# Fitting a nanobody to flavoprotein WrbA

A phenylalanine ends the chain of the target, the bacterial flavoprotein WrbA, offering an aromatic ring near a strand and a helix rich in alanine and glutamate.

Target: MNARKRLLIVFHSQTGNTARLAEAVLRGAQRVEETDTELKRAFDTRSEDLLVSDGVLLGTPENFGYMSGALKDFFDRTYYACEGKLVGMPYAVFISAGNDGRGAVREIGRIANGYRWKSVAEALIVRNPIKDENLLAAEELGEAMAAGLAMGIF

Starting nanobody: QVQLQESGGGLVQAGGSLRLSCTTSGFTTDPIYASWFRQAPGEEREFVGEIGVRIGSTRYADSVKGRFTISRDNAKNTFYLQMNSLKTEDTAVYYCARGFGLLPGFGGGRVYHPWGQGTQVTVSS

Predicted starting complex, target first:
Amino acid sequence: MNARKRLLIVFHSQTGNTARLAEAVLRGAQRVEETDTELKRAFDTRSEDLLVSDGVLLGTPENFGYMSGALKDFFDRTYYACEGKLVGMPYAVFISAGNDGRGAVREIGRIANGYRWKSVAEALIVRNPIKDENLLAAEELGEAMAAGLAMGIF
Amino acid sequence: QVQLQESGGGLVQAGGSLRLSCTTSGFTTDPIYASWFRQAPGEEREFVGEIGVRIGSTRYADSVKGRFTISRDNAKNTFYLQMNSLKTEDTAVYYCARGFGLLPGFGGGRVYHPWGQGTQVTVSS
Repeated sequence: MNARKRLLIVFHSQTGNTARLAEAVLRGAQRVEETDTELKRAFDTRSEDLLVSDGVLLGTPENFGYMSGALKDFFDRTYYACEGKLVGMPYAVFISAGNDGRGAVREIGRIANGYRWKSVAEALIVRNPIKDENLLAAEELGEAMAAGLAMGIF
Repeated sequence: QVQLQESGGGLVQAGGSLRLSCTTSGFTTDPIYASWFRQAPGEEREFVGEIGVRIGSTRYADSVKGRFTISRDNAKNTFYLQMNSLKTEDTAVYYCARGFGLLPGFGGGRVYHPWGQGTQVTVSS
């Protein structure tokens, strides 16, 4: 059996900005052939998806200093089913924001601490409008996560 | 597809010098880090040094500090490892790799993908 690593990208997008970042993250991750990467919307993601994953990337707009309601709903639906089962899960975040995006990163971090996940890379915070350099940074984040999983660094 | 190719390896006497090249292709922008590693037979790959491409910073393993220098030529999509005052202990296959930043505590703050195929450096006494 091939013990391939699985990377899950969970995101929500209202205006399309976060979706553009998520697609770039997927493109970068897919450059790592040894890692199986799946992109899913937060509303479509269940605890079973997390339980088979080796790493997770979380994408959201910042709404009023917080993550999107859809991403919060994903956490609310998955916490108890995954409690104690994903200790040490490597994660990172990407944020589209009109402001500084730090509120969304902070509040995601509080919840990730409850899951006992481990933050492995700096949050990518992109202030709108999205530029080509931001899409390249998103690709690099995805590639780094997928490579880190493949190499066993996390 | 991003690819890296090393060249410039060979046989050199102790005390001599050699310059390795790492040519990149498929990059749409400069990598964040370009790094050199080496692997002697029966050993794990050992970090040699790297350049942070955007800011030009360099760092080196203690074993090569002061003897090895990393530089780049953006016009040729090429990174160099200049190796001076070579010792027999420097004998290894040398690899270049594209590096990405991680938080401290994971892989020394880096993860590497892709890797080059390697070039042999042999230092005779």

All structures and binding outcomes here are computer predictions, not measurements. Numbering is sequential along each chain, without an antibody scheme. Binder positions 28–33 lie in CDR1, and 98–113 in CDR3.

## Design 1

Should we worry about binding after Y33F/L103G/H113N?

Prediction: Yes, it worsens greatly, and no reliable pose emerges. Binder Leu103 had covered target residues 119–121, while binder His113 hydrogen-bonded to target Glu143. Glycine removes the first side chain and asparagine shortens the second, so either could matter. Binder Tyr33 had no lasting contact.

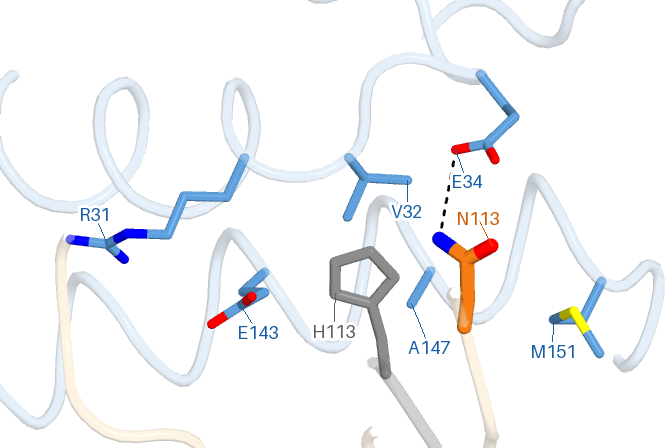
H113N near target Arg31, Val32 and Glu143, with the old side chain gray, the new orange and target residues blue. In every panel, a dashed line is a polar contact in that particular model; the text follows the consensus of the predictions, so the two can differ.

## Design 2

Does F100N/L103R/Y112M enhance binding?

Prediction: No, it is greatly diminished, with no dependable pose. Binder Phe100 had rested on target Glu140, Glu143 and Ala144. Polar replacements for it and binder Leu103 probably sacrifice nonpolar packing. Binder Tyr112 had no consistent partner.

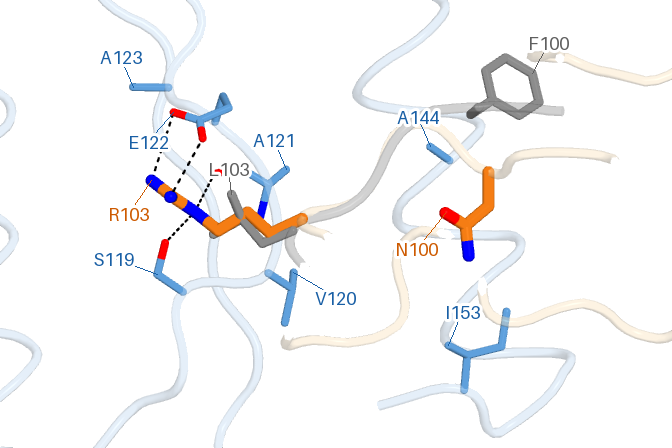
L103R and F100N near target Val120, Ala121 and Ala144.

## Design 3

What verdict does L103V/F106R/G107S earn?

Prediction: Unfavourable; binding goes down. Binder Phe106 had lain against target Lys118, Val120 and Phe154. In a shifted pose, arginine only grazes that like-charged lysine, and binder Val103 and Ser107 make just glancing contacts. Lost hydrophobic packing is a likely cost.

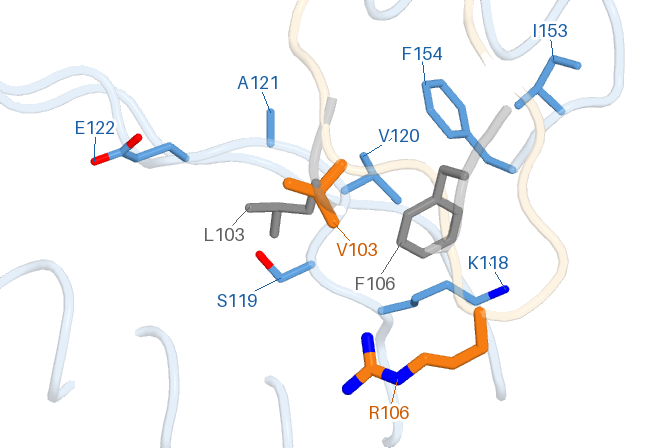
L103V and F106R near target Lys118, Val120 and Phe154.

## Design 4

How does T29S/F106R compare with the best design so far?

Prediction: It probably falls far short, and its placement is uncertain. Binder Thr29, which touched target Leu136, loses a methyl group. Removing the binder's Phe106 ring again accompanies a loss, although neither swap is isolated.

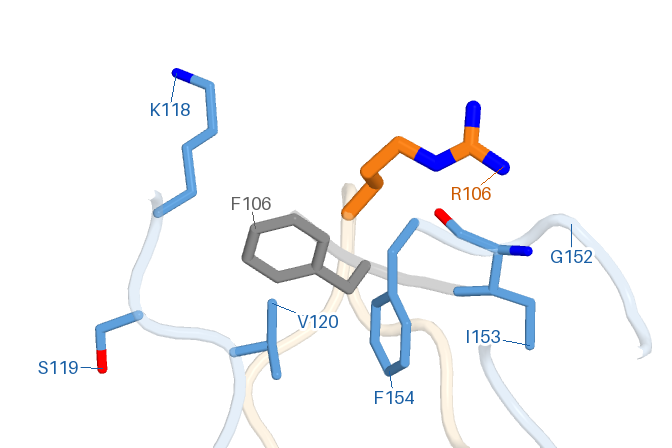
F106R, overlaid on the earlier pose, near target Lys118, Val120 and Phe154.

## Design 5

Will the target be held less tightly after L103F/H113M?

Prediction: Yes, much less, with no credible pose. Phenylalanine may crowd target Val120 and Ala121, and methionine cannot reproduce histidine's hydrogen bond to target Glu143. The starting nanobody remains the best design so far.

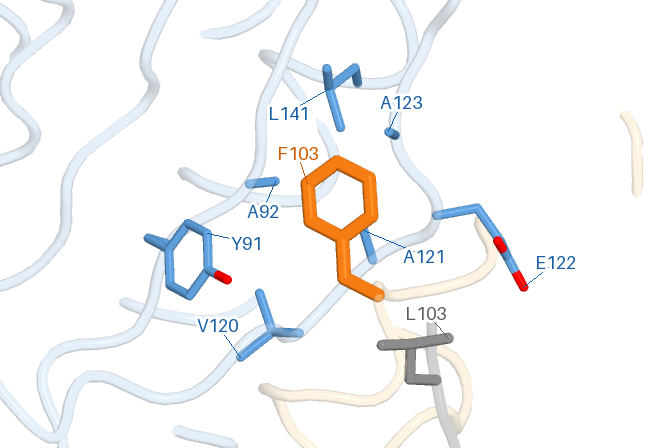
L103F, overlaid on the earlier pose, near target Val120, Ala121 and Leu141.

## Design 6

Is the binder worse after I32K/L103V/P104W?

Prediction: No, it binds better. Binder Pro104 had no stable contact, whereas tryptophan lies along target Val120, Ala121 and Glu122 and hydrogen-bonds to the backbones of target Ser119 and Val120. Unlike proline, it has a backbone NH, which may help it pair with the strand.

The pose shifts: binder Val103 reaches target Ala144 and Phe154, and binder Phe106 gains a backbone hydrogen bond with target Ile153. Binder Lys32 loses isoleucine's contact with target Glu140. The credit cannot be divided, and all three swaps carry forward.

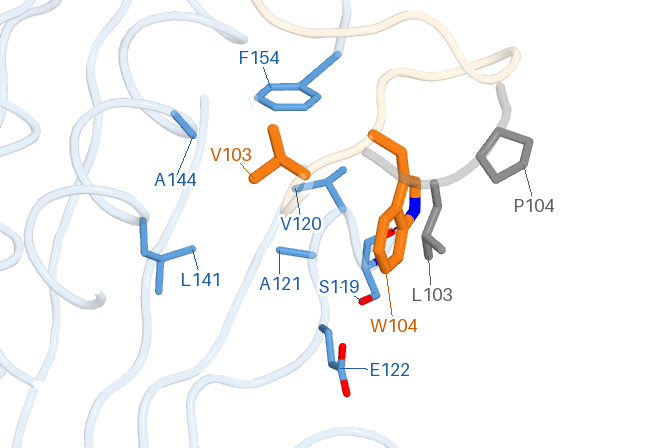
L103V and P104W near target Val120, Ala121 and Phe154, with the old binder overlaid on the new pose.

## Design 7

Should we worry about binding after T29R/L102D?

Prediction: No, it should improve. Binder Thr29 only brushed target Glu140; arginine forms a salt bridge with it and leans on target Ala137. Binder Asp102 gives up leucine's contacts with target Glu140, Leu141 and Ala144 but makes a backbone hydrogen bond with target Glu122. The new bonds apparently outweigh the lost packing and the closeness of two negative charges. Both swaps carry forward.

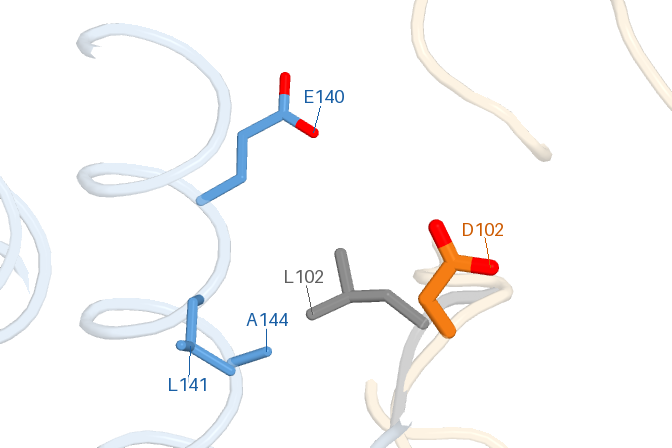
L102D near target Glu140, Leu141 and Ala144.

## Design 8

Does F100A/F106I/V111F enhance binding?

Prediction: No, it drops sharply, leaving no trustworthy pose. The binder loses two contacting rings, including Phe106, which spanned target Pro90, Lys118, Val120 and Phe154. Binder Val111 sat against target Ala144, Ala147 and Gly148, where the close approach may leave little room for phenylalanine.

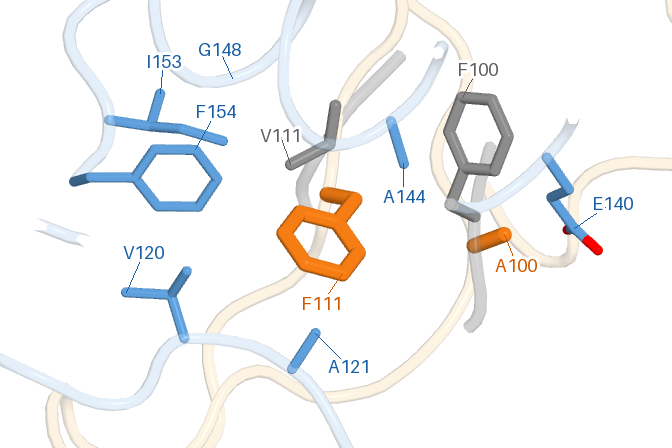
V111F and F100A near target Glu140, Ala144 and Gly148.

## Design 9

What is the verdict on R29S/H113Y?

Prediction: Strongly unfavourable; binding goes down. Serine loses the salt bridge to target Glu140. Tyrosine still meets target Val32 and Ala147 but lacks histidine's hydrogen bond to target Glu143. Losing these polar links to the acidic helix plausibly explains the drop.

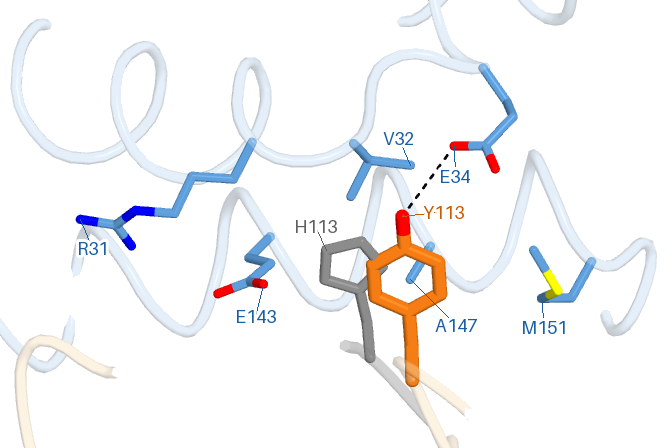
H113Y near target Val32, Glu143 and Ala147.

## Design 10

How does F100M/G105L compare with the best design so far?

Prediction: It probably does much worse. Methionine keeps phenylalanine's partners, and leucine reaches target Ser119. However, binder Asp102 loses its bond with target Glu122, and binder Val103 leaves target Ala121, suggesting that the loop sits less well along the strand.

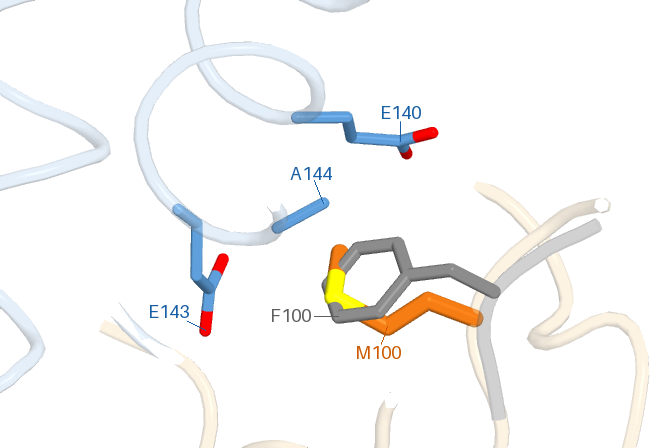
F100M near target Glu140, Glu143 and Ala144.

## Design 11

Will the target be held less tightly after F100S/G105A/G109D?

Prediction: Yes, far less, and the pose is unresolved. Serine cannot cover the target helix as binder Phe100 did. Both binder glycines only skimmed target Ile153, but their flexibility may help the loop turn.

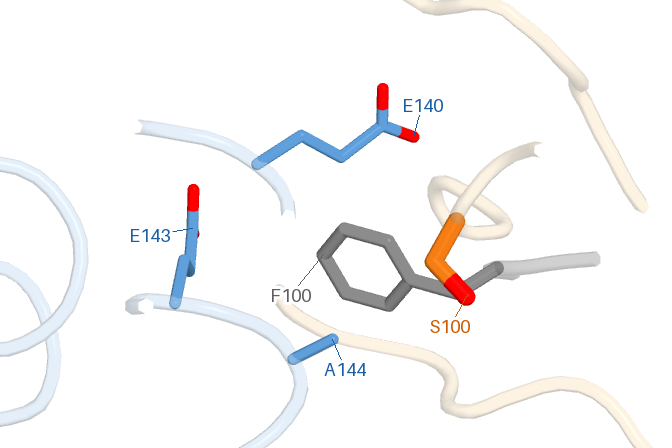
F100S near target Glu140, Glu143 and Ala144.

## Design 12

Is the binder worse after W104P/V111W?

Prediction: Yes, it binds far worse, without a convincing pose. Proline removes the ring and backbone NH beside target Val120, while tryptophan at binder position 111 may be too bulky against target Ala144 and Gly148.

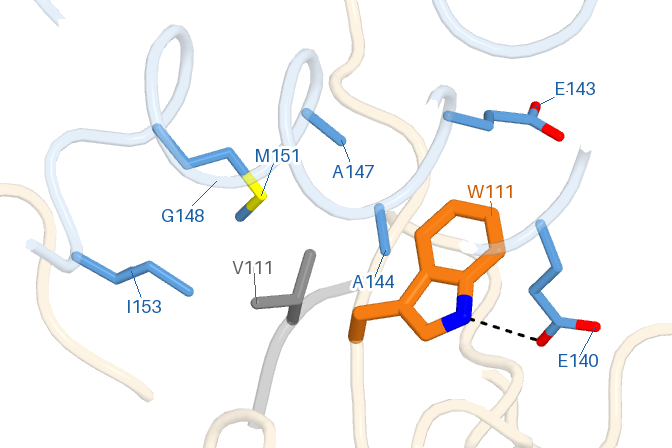
V111W near target Ala144, Ala147 and Gly148.

## Design 13

Is D102L/V103I/H113N cause for concern?

Prediction: Yes, binding weakens greatly, and no clear pose forms. Leucine was tolerated at binder position 102 earlier, but restoring it may cost the bond with target Glu122. Isoleucine may crowd target Ala121, Ala144 and Phe154, and asparagine may not reach target Glu143.

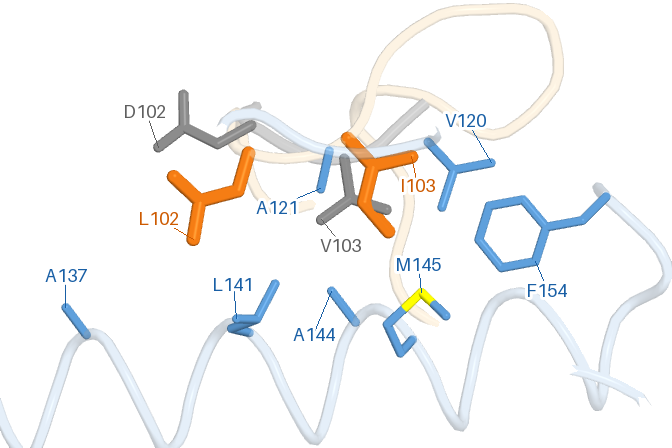
V103I and D102L near target Ala121, Leu141, Ala144 and Phe154.

## Design 14

Does W104T/V111T enhance binding?

Prediction: No, it is much diminished, with no reliable placement. Threonine offers the target strand far less surface than tryptophan. At binder position 111 it matches valine's size but would put a hydroxyl against nonpolar target Ala144 and Phe154, a possible further cost.

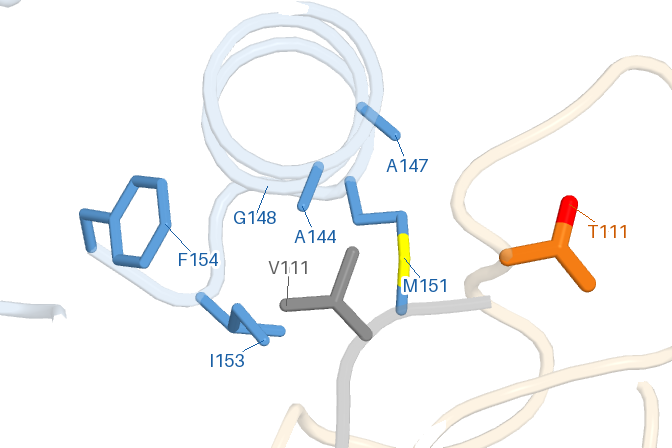
V111T, overlaid on the earlier pose, near target Ala144, Gly148 and Phe154.

## Design 15

What verdict does R29S/W104R/H113Y earn?

Prediction: Neutral; binding is about flat. Only W104R separates this from design 9, so it offsets that large loss in this background. Binder Arg104 keeps the backbone bond with target Val120, though not tryptophan's packing. Binder Lys32 now forms a salt bridge with target Glu140, and binder Tyr113 hydrogen-bonds to the backbone of target Arg31, so the compensation may be indirect. These swaps are not kept.

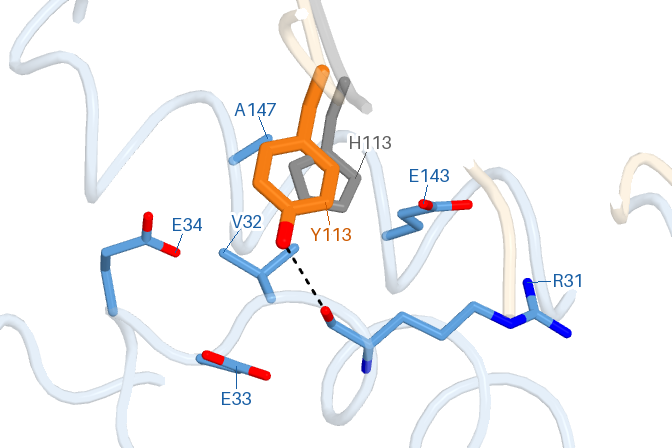
H113Y near target Arg31, Val32 and Glu143.

## Design 16

How does G109A/Y112F compare with the best design so far?

Prediction: It probably lags far behind, with an uncertain pose. Binder Gly109 only grazed target Ile153, and binder Tyr112 brushed target Ala147 and Met151. Such light contacts do not explain the loss; loop shape might.

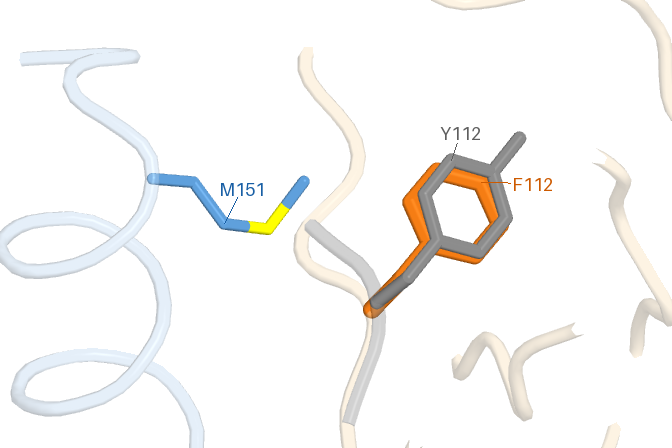
Y112F near target Met151.

## Design 17

Will the target be held less tightly after R98L/V111I?

Prediction: Yes, much less, and no dependable pose remains. Leucine cannot replace binder Arg98's salt bridge to target Glu143, and even isoleucine's extra carbon may crowd the target helix near Gly148.

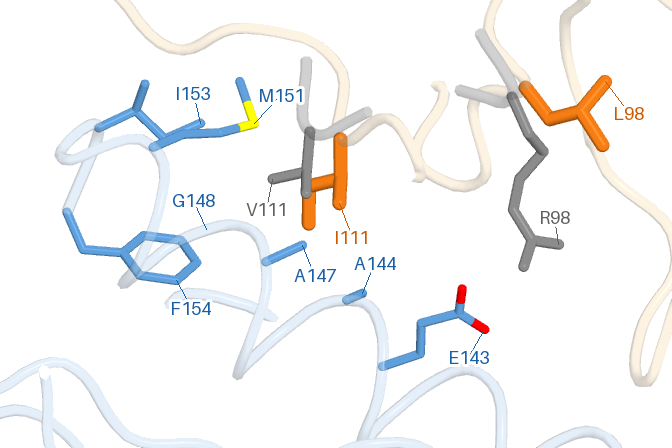
V111I and R98L, overlaid on the earlier pose, near target Glu143, Ala144 and Gly148.

## Design 18

Is the binder worse after R29S/F100Y/D102G?

Prediction: Yes, it binds far worse. Binder Ser29 loses the salt bridge to target Glu140, and binder Arg98 switches there from target Glu143, which now hydrogen-bonds to binder Tyr100. This arrangement may suit the helix less well. Binder Gly102 keeps the backbone bond with target Glu122, so that bond does not require aspartate.

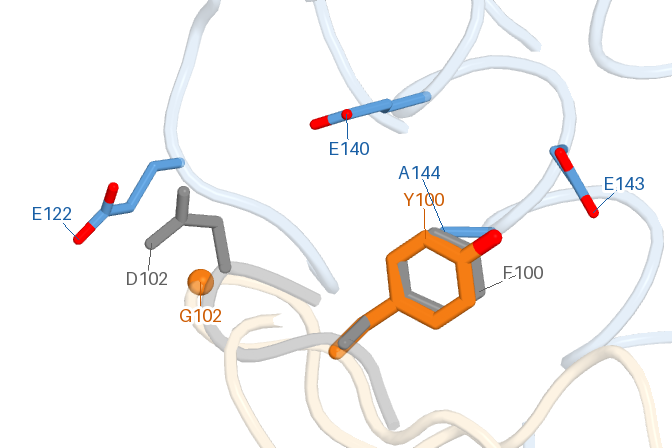
F100Y and D102G near target Glu122, Glu140 and Glu143.

## What WrbA wants from a binder

Design 7 is the best overall. It carries T29R/I32K/L102D/L103V/P104W and is predicted to bind far better than the start.

Final nanobody: QVQLQESGGGLVQAGGSLRLSCTTSGFTRDPKYASWFRQAPGEEREFVGEIGVRIGSTRYADSVKGRFTISRDNAKNTFYLQMNSLKTEDTAVYYCARGFGDVWGFGGGRVYHPWGQGTQVTVSS

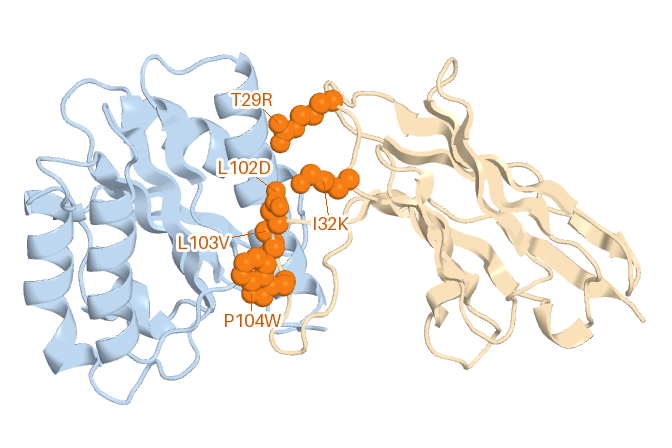
The final complex, with the target pale blue, the binder pale orange and side chains changed from the start as orange spheres.

Because swaps come in groups, most preferences are inferences. Along the target helix, the predictions favor binder Arg29 facing target Glu140, binder Arg98 and His113 facing target Glu143, and binder Phe100 lying across both glutamates. They favor compact valines at binder positions 103 and 111 against target Ala144 and Phe154, and the binder's Phe106 ring beside that terminal phenylalanine.

Along the strand, they favor backbone hydrogen bonds from binder positions 102 and 104 to target Glu122 and Val120. Aspartate and tryptophan fill those positions in the best design, although arginine serves at 104 in one background.

The predictions argue against removing the binder's rings at 100 and 106, enlarging either valine, making position 111 polar, or leaving the target's helix glutamates without partners. Changes to the binder's Gly105, Gly109 and Tyr112 also accompany large predicted losses, despite their slight contact with the target.